# Shaping a minibinder against a HicB-like antitoxin

The target is a bacterial protein containing a HicB-like antitoxin domain. Its binding site spans exposed strands, a helix bearing acidic side chains, and the neighboring loops.

Target sequence: MHYRAVIKRTDDWWIGWLVDLPGVNAQERTREELLESLREGARDMLETEVPFEPGFEMEKVEVPEPEWVFK

Starting sequence of the 90-residue helical minibinder: GIEEKRARLESVLAKPGEEEALKELVEVLEELAEMAEEAGLPAMARFFRRTARTYSRGPSLWYRDVYMREFAEALRRLVRALEETIRRQQ

The predicted pose of the binder on its target:
């Protein structure tokens, strides 16, 4: 599954965040480091266990990937 | 406790762009990471520490108004999840 990243180069840093996973962001010296940091942040967010109230259950929902227009 | 950490987080999230608030955010995130690790949530701990490192490098992401609202909500949900996890272990 792909997550959409919005990234930008500033004078000192490459900065960015994942549009599809609120809270995942990074600031690194190179573009490659930025993308790797975003990947790691996404993995950590998705792996975080989240408790929910009794009576609810967790289930998988498969969503087809949209067509990418970044070609 | 976790309640004190949540209150500090809310205080700093209300003050975007302030350097002292940014330093406090980094400190609170590192403390939350330690609590998450002790609670058995290593992925959450890594997320908190990564976020702390990002903001310890400067404020460039801190000043994005739209992103800051989504970021604040994400942090609040993680803190509530940590809080509930700790509660269930008692």
């Amino acid at each position: 599954m792909h997550y959409r990243a919005v990234i930008k180069r500033t004078d000192d840093w490459w900065i960015g965040w994942l549009v599809d996973l609120p809270g995942v962001n990074a600031q690194e010296r190179t573009r490659e480091e930025l993308l790797e940091s975003l990947r790691e942040g996404a993995r950590d967010m998705l792996e975080t266990e989240v408790p929910f109230e009794p009576g609810f259950e967790m289930e998988k929902v498969e969503v087809p990937e949209p067509e990418w227009v970044f070609k | 406790g976790i309640e004190e950490k949540r209150a500090r987080l809310e205080s700093v999230l209300a003050k975007p762009g302030e350097e002292e608030a940014l330093k406090e955010l980094v400190e609170v995130l590192e403390e939350l990471a330690e609590m998450a690790e002790e609670a058995g949530l290593p992925a959450m701990a890594r997320f908190f520490r990564r976020t702390a490192r990002t903001y310890s490098r400067g404020p460039s992401l801190w000043y994005r108004d739209v992103y800051m609202r989504e970021f604040a909500e994400a942090l609040r949900r993680l803190v509530r999840a940590l809080e509930e996890t700790i509660r269930r272990q008692q």

All structures here are computed, so every effect on binding is a prediction rather than a measurement. Each variant is ranked against the parent sequence, meaning the best design so far, and its mutations carry forward only if it ranks higher.

## Helix 5 and the end of helix 3

Is binding lost with G58→L/L78→P/R88→A?

Result: Yes, predicted binding declines sharply. In the parent sequence, binder L78 rests against target M45, while binder G58 and R88 only graze the target. The variant has no reliable bound arrangement. Proline may disrupt helix 5, and leucine may strain the loop at 58, but their effects cannot be separated here. The starting sequence stays.

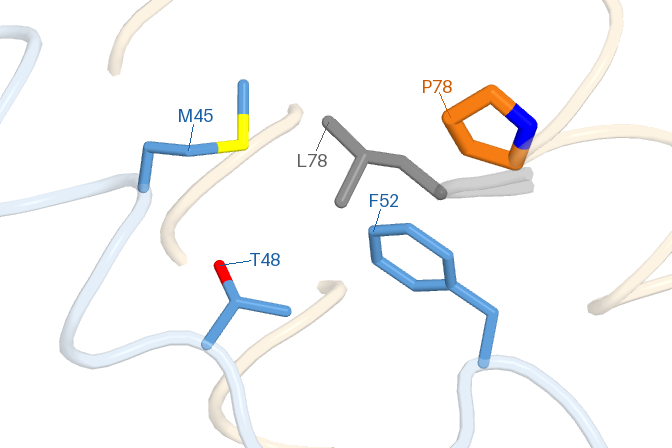
L78→P near target M45, T48 and F52, with the old side chain gray, the new one orange and target residues blue. In every panel, a dashed line is a polar contact in that particular model; the text goes by what most predictions agree on, which may be fewer bonds.

Should we worry that R57→L might wreck binding?

Result: No, it is predicted to enhance it. Binder R57, on helix 3, lies against target W13, hydrogen-bonds to the Q27 backbone and forms a salt bridge with E28. Leucine gives up those polar links and packs against W13 and Q27. Binder T54 and G58 also gain backbone hydrogen bonds to target Q27, suggesting that a compact side chain lets this region settle closer. This variant becomes the parent sequence.

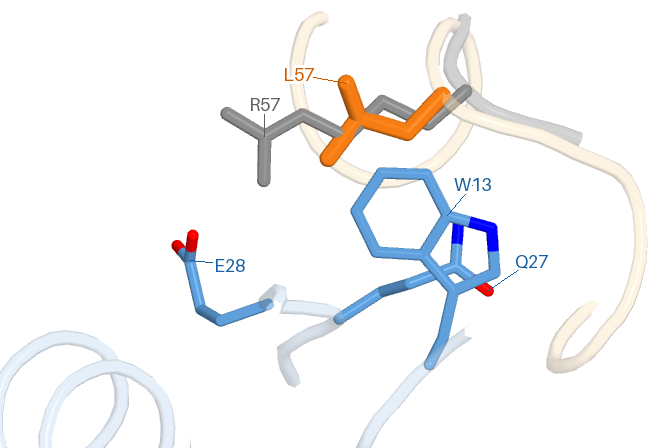
R57→L beside target W13, Q27 and E28.

Which better describes L57→K/S60→L/F71→L: a stronger binder than the parent sequence, or a weaker one?

Result: Neither; it is predicted to bind about equally. Lysine restores the salt bridge to target E28, while binder R53 loses its own. On helix 4, binder L60 replaces serine's hydrogen bond to target Q27 with packing against W13 and Q27. Binder position 71 still touches target G23. Gains and losses may cancel, and the mutations are set aside.

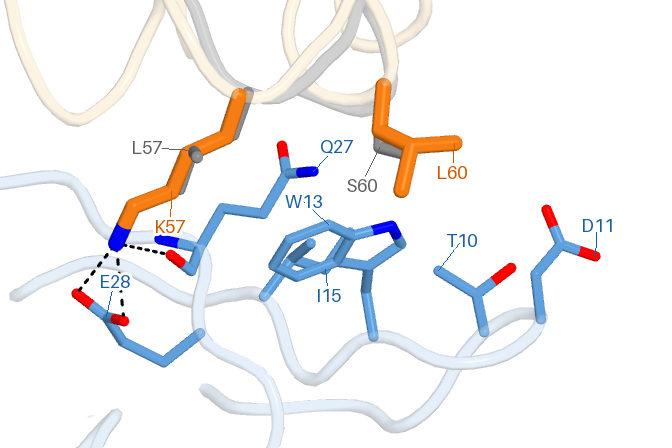
S60→L and L57→K near target W13, I15, Q27 and E28.

Is binding better after G58→H, or not?

Result: Not better; it is predicted to be far worse. Binder G58 makes a backbone hydrogen bond to target Q27 from the loop after helix 3. With histidine, no convincing complex emerges. Glycine may allow a turn or close approach that larger residues cannot, which would also fit the earlier variant containing L58. Glycine stays.

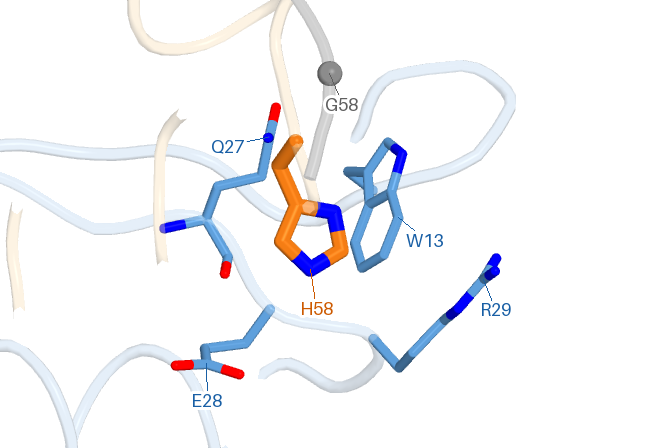
G58→H laid onto the parent sequence's pose, near target W13, Q27, E28 and R29.

## Where the target's helix and strands meet

Is binding lost with F47→Q/R50→F/F71→N?

Result: Yes, computed binding falls steeply. Binder F47 covers target G23, V24 and M45, binder R50 pairs with target E40 and D44, and binder F71 touches target G23. The variant cannot be placed with confidence. Making two hydrophobic positions polar while removing a complementary charge plausibly mismatches this surface, though no single mutation can be blamed. None is kept.

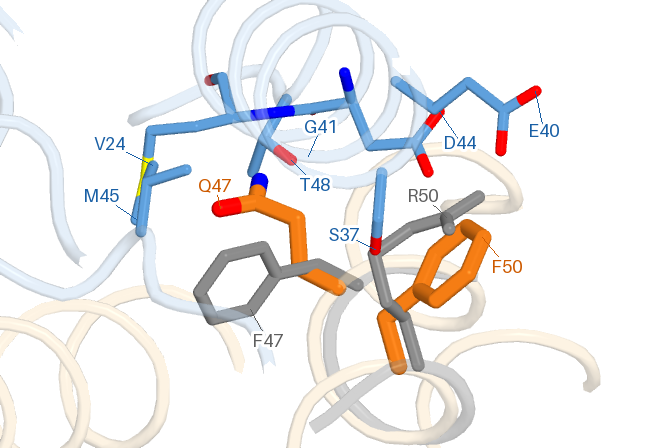
R50→F and F47→Q laid onto the parent sequence's pose, near target V24, E40, D44 and M45.

Is there reason to fear for binding with A74→L?

Result: Yes, binding is predicted to worsen greatly. Binder A74, on helix 5, sits against target P22, and the leucine variant has no dependable pose. The larger side chain may lack room among its present neighbors, although there are no new contacts to confirm this. The parent sequence keeps alanine.

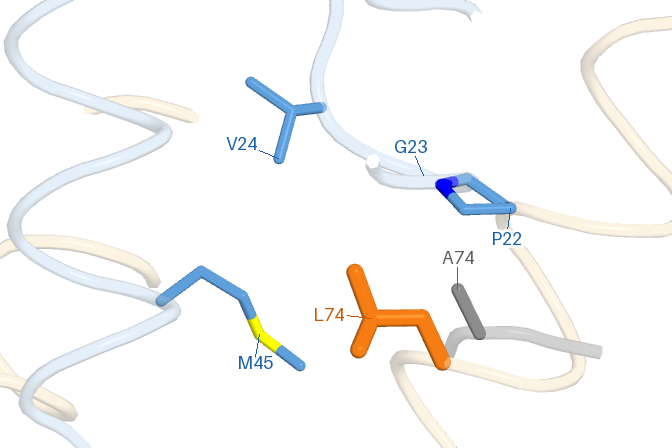
A74→L near target P22, G23, V24 and M45.

Does T54→N make a stronger binder than the parent sequence, or a weaker one?

Result: A weaker one, by prediction. Binder T54 fits against target A26 and Q27. Asparagine keeps the backbone hydrogen bond to Q27 and adds a bond to the target's N25 backbone, but loses the packing. Binder G58, S60 and L61 lose contacts too. The added hydrogen bond apparently cannot repay a looser fit, so threonine remains.

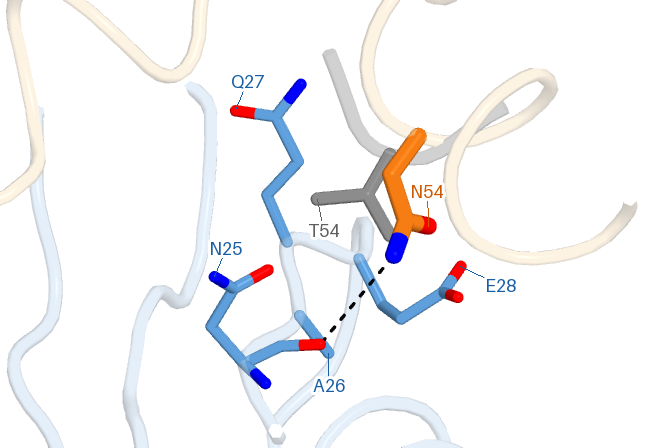
T54→N alongside target N25, A26, Q27 and E28.

Is binding better after L57→K/S60→L/L78→A, or not?

Result: No, it is predicted to be much worse. Binder K57 pairs with target E28 but loses leucine's packing, and binder L60 touches only target Q27. Binder position 78 leaves target M45 for F52. The pose shifts, with binder A43 and M44 trading target D44 and T48 for E49. Since the first two mutations are tolerated alongside F71→L, suspicion falls on the shortened side chain at 78, though it is not tested alone. The parent sequence stands.

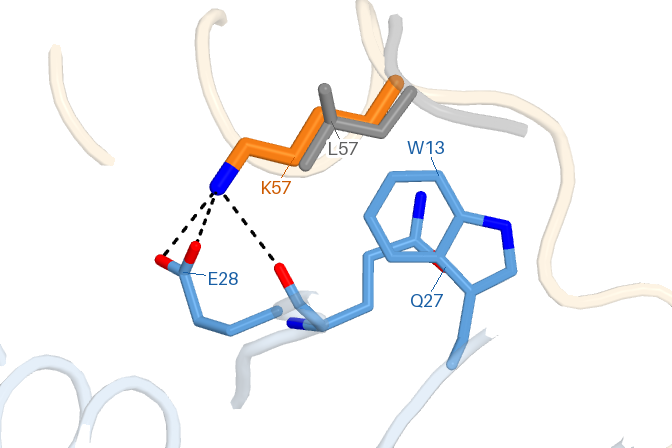
L57→K near target W13, Q27 and E28.

## Along the target's strands

Does R53→Y cost binding?

Result: Yes, predicted binding drops a long way. Binder R53 reaches from helix 3 to form a salt bridge with target E28. Tyrosine cannot supply that positive charge, and no trustworthy pose emerges. Either the lost pairing or the bulky ring could be responsible. Arginine is retained.

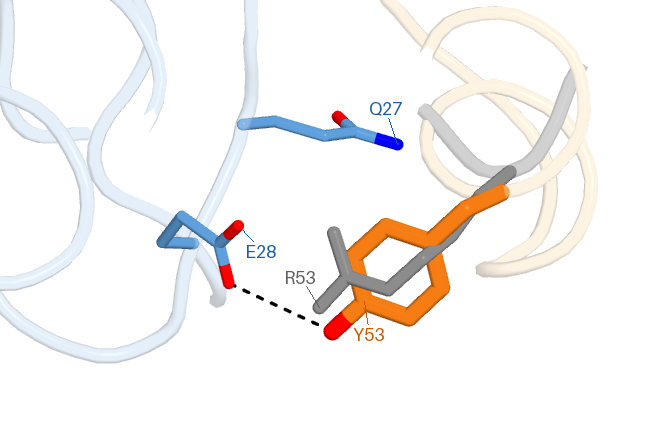
R53→Y beside target Q27 and E28.

Should we worry about what M44→L/T54→S/Y55→L does to binding?

Result: Yes, binding is expected to worsen severely. Binder L44 still touches target T48 but lacks the earlier backbone hydrogen bond. Binder S54 bonds to target N25 and the Q27 backbone, yet loses threonine's packing. Binder L55 drops tyrosine's hydrogen bond to target N25 and finds no lasting contact. Position 54 echoes the asparagine variant, but all three mutations may contribute, and none carries forward.

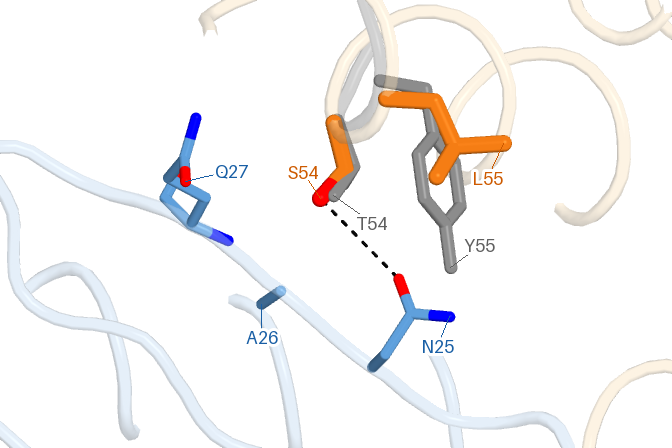
T54→S and Y55→L near target N25, A26 and Q27.

Which better describes S60→L/Y67→P/F71→L: stronger than the parent sequence, or weaker?

Result: Stronger, as modeled. Binder L60 exchanges serine's hydrogen bond for broader packing across target W13, I15 and Q27. Binder P67 loses tyrosine's bonds to the target backbone at G23 and V24, but stays against W17 and makes a backbone hydrogen bond to N25. It sits near the start of helix 5, where proline is generally easier to accommodate. Binder L71 maintains contact with target G23.

Better coverage of the hydrophobic strand residues may explain the gain, but credit belongs to the combination. All three mutations enter the parent sequence.

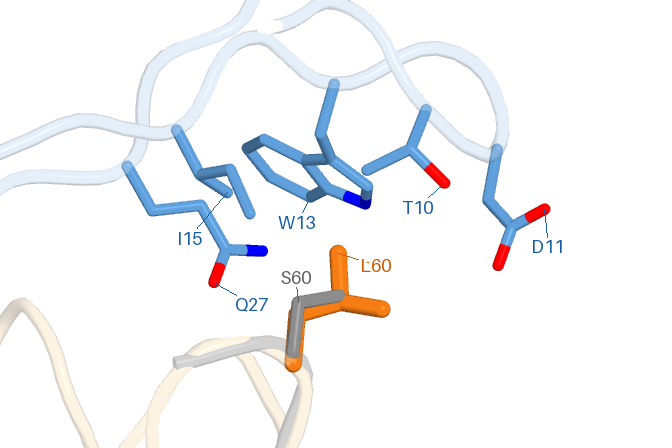
S60→L near target W13, I15 and Q27.

Is binding better after P67→H, or not?

Result: No, predicted binding is worse. Histidine packs against target W17 and hydrogen-bonds to it, but the backbone bond to target N25 disappears. Proline's rigidity may hold this part of the binder in a more suitable shape than histidine does. Proline stays.

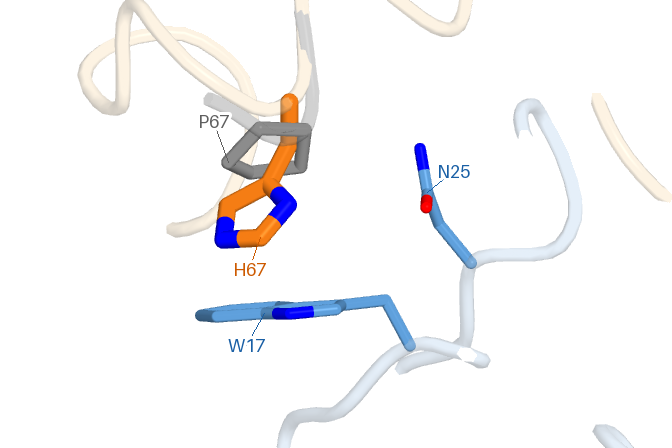
P67→H with target W17 and N25.

## The target's P22 loop and acidic helix

Is binding lost with E70→Q?

Result: No, it is predicted to be preserved. Glutamate and glutamine at this helix 5 position both lean against target P22. They are similar in size, so the contact seems not to depend on charge. With no clear gain, the parent sequence keeps E70.

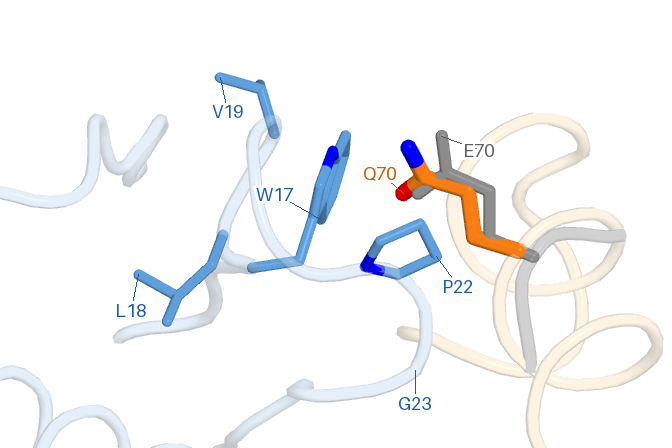
E70→Q near target W17, P22 and G23.

Need we worry that R46→N/F47→E/V66→L might undo binding?

Result: Yes, a large decline is predicted. Binder N46 loses arginine's salt bridges to target D44 and E47. Binder E47 still touches target M45, but brings a negative charge close to D44. Binder L66 gains packing against target W17, while binder L57 and L60 lose strand contacts. A charge mismatch with the acidic helix is a likely explanation, and the variant is set aside.

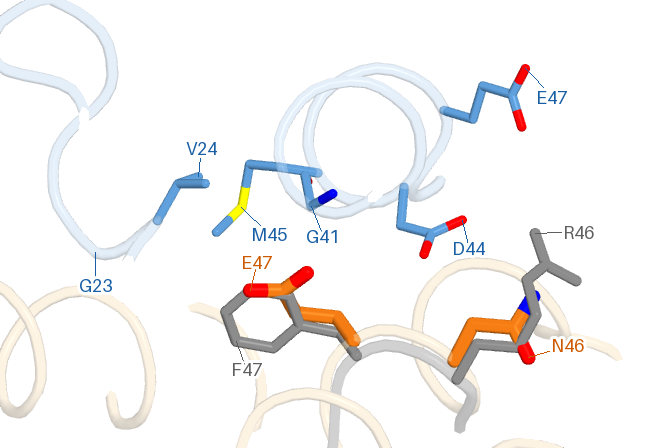
F47→E and R46→N near target D44, M45 and E47.

## Around target W17 and G23

Is the R64→M variant a stronger binder than the parent sequence, or a weaker one?

Result: Neither; computed binding is about the same. Binder R64, in a loop, lies against target I15 and W17, with its charge near target K8. Methionine removes that possible repulsion and keeps the W17 contact, but loses I15. The effects may offset each other, or both may be small. R64 remains.

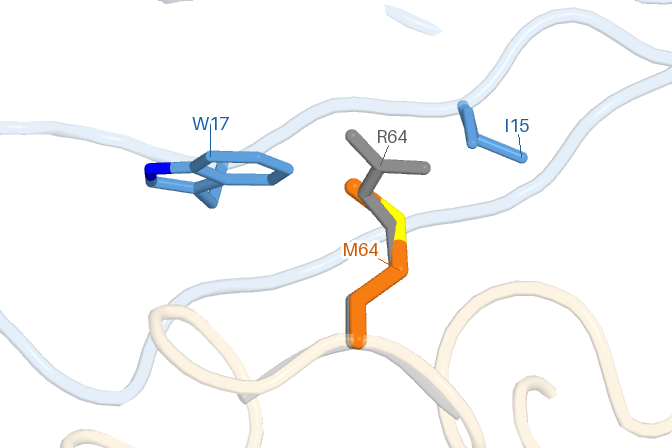
R64→M beside target I15 and W17.

Does L61→F improve binding, or not?

Result: It does not; predicted binding is weaker. Binder L61, on helix 4, nestles against target I15, W17 and A26. Phenylalanine keeps these partners and adds Q27, so the contacts do not explain the decline. The rigid ring may simply fit less comfortably. Leucine is kept.

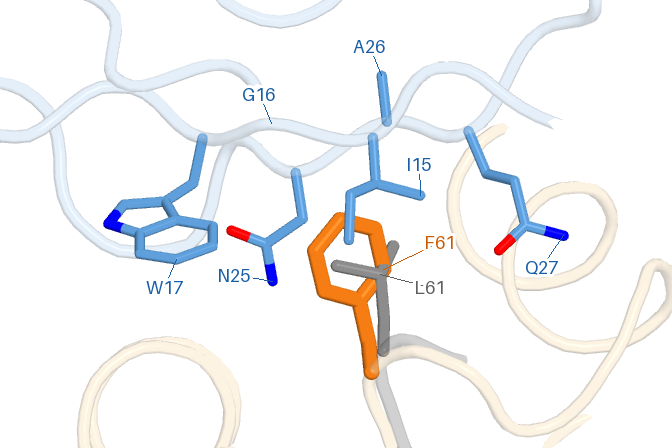
L61→F near target I15, W17, A26 and Q27.

Is binding lost with A74→L in the current parent sequence?

Result: No, it is predicted to improve. Binder A74 now only skims target P22, G23 and M45. Leucine reaches far enough to pack against G23 and M45, while binder L71 loses its contact with target G23. The mutation is carried forward.

The same mutation fares far worse in the earlier parent sequence, which lacks S60→L/Y67→P/F71→L. Replacing the aromatic residues at binder positions 67 and 71 may make room for leucine or alter how helix 5 sits, though no variant isolates the cause.

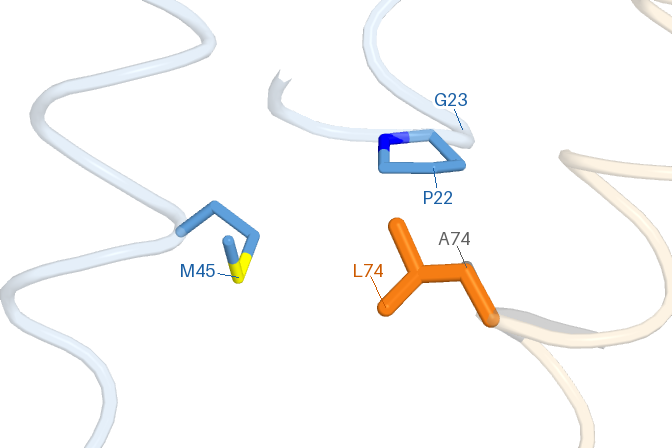
A74→L beside target P22, G23 and M45.

## The whole interface

The best design overall carries R57→L/S60→L/Y67→P/F71→L/A74→L. Its predicted binding is far better than that of the start, and its interface is modeled with confidence.

Final sequence: GIEEKRARLESVLAKPGEEEALKELVEVLEELAEMAEEAGLPAMARFFRRTARTYSLGPLLWYRDVPMRELAELLRRLVRALEETIRRQQ

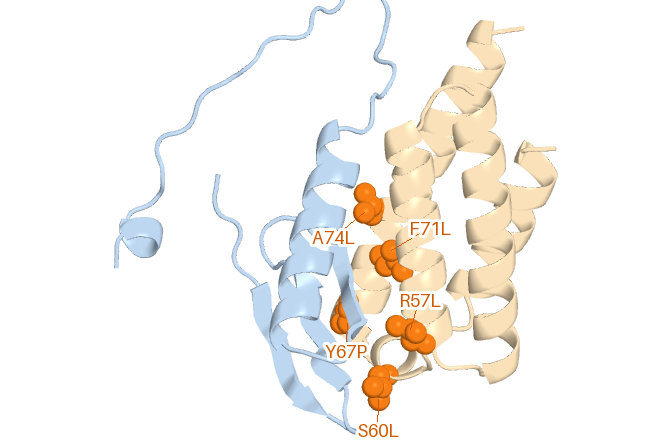
The final complex, with the target pale blue, the binder pale orange and side chains that differ from the start as orange spheres.

The predictions favor a binder that covers the target's strands with medium-sized hydrophobic side chains. Binder L57, L60 and L61 together pack across target W13, I15, W17, A26 and Q27, with binder T54 against target A26. On helix 5, they favor binder P67 against target W17 and N25, and binder L74 against target G23 and M45, the latter only in the design that already has L60, P67 and L71.

They also favor positive charge opposite the target's acids, with binder R46 facing target D44 and E47, and binder R53 facing target E28. Binder F47 supplies a hydrophobic contact to target V24 and M45, while binder R50 and Y55 supply hydrogen bonds. The evidence for positions 46, 47, 50 and 55 comes only from combined mutations. Binder positions 64 and 70 tolerate the uncharged replacements tried.

The predictions argue against replacing binder G58 with a bulky residue, putting an aromatic ring at 53 or 61, or trading the packing at 54 for hydrogen bonds. Less directly, they disfavor a polar or acidic residue at 47, and proline or alanine at 78.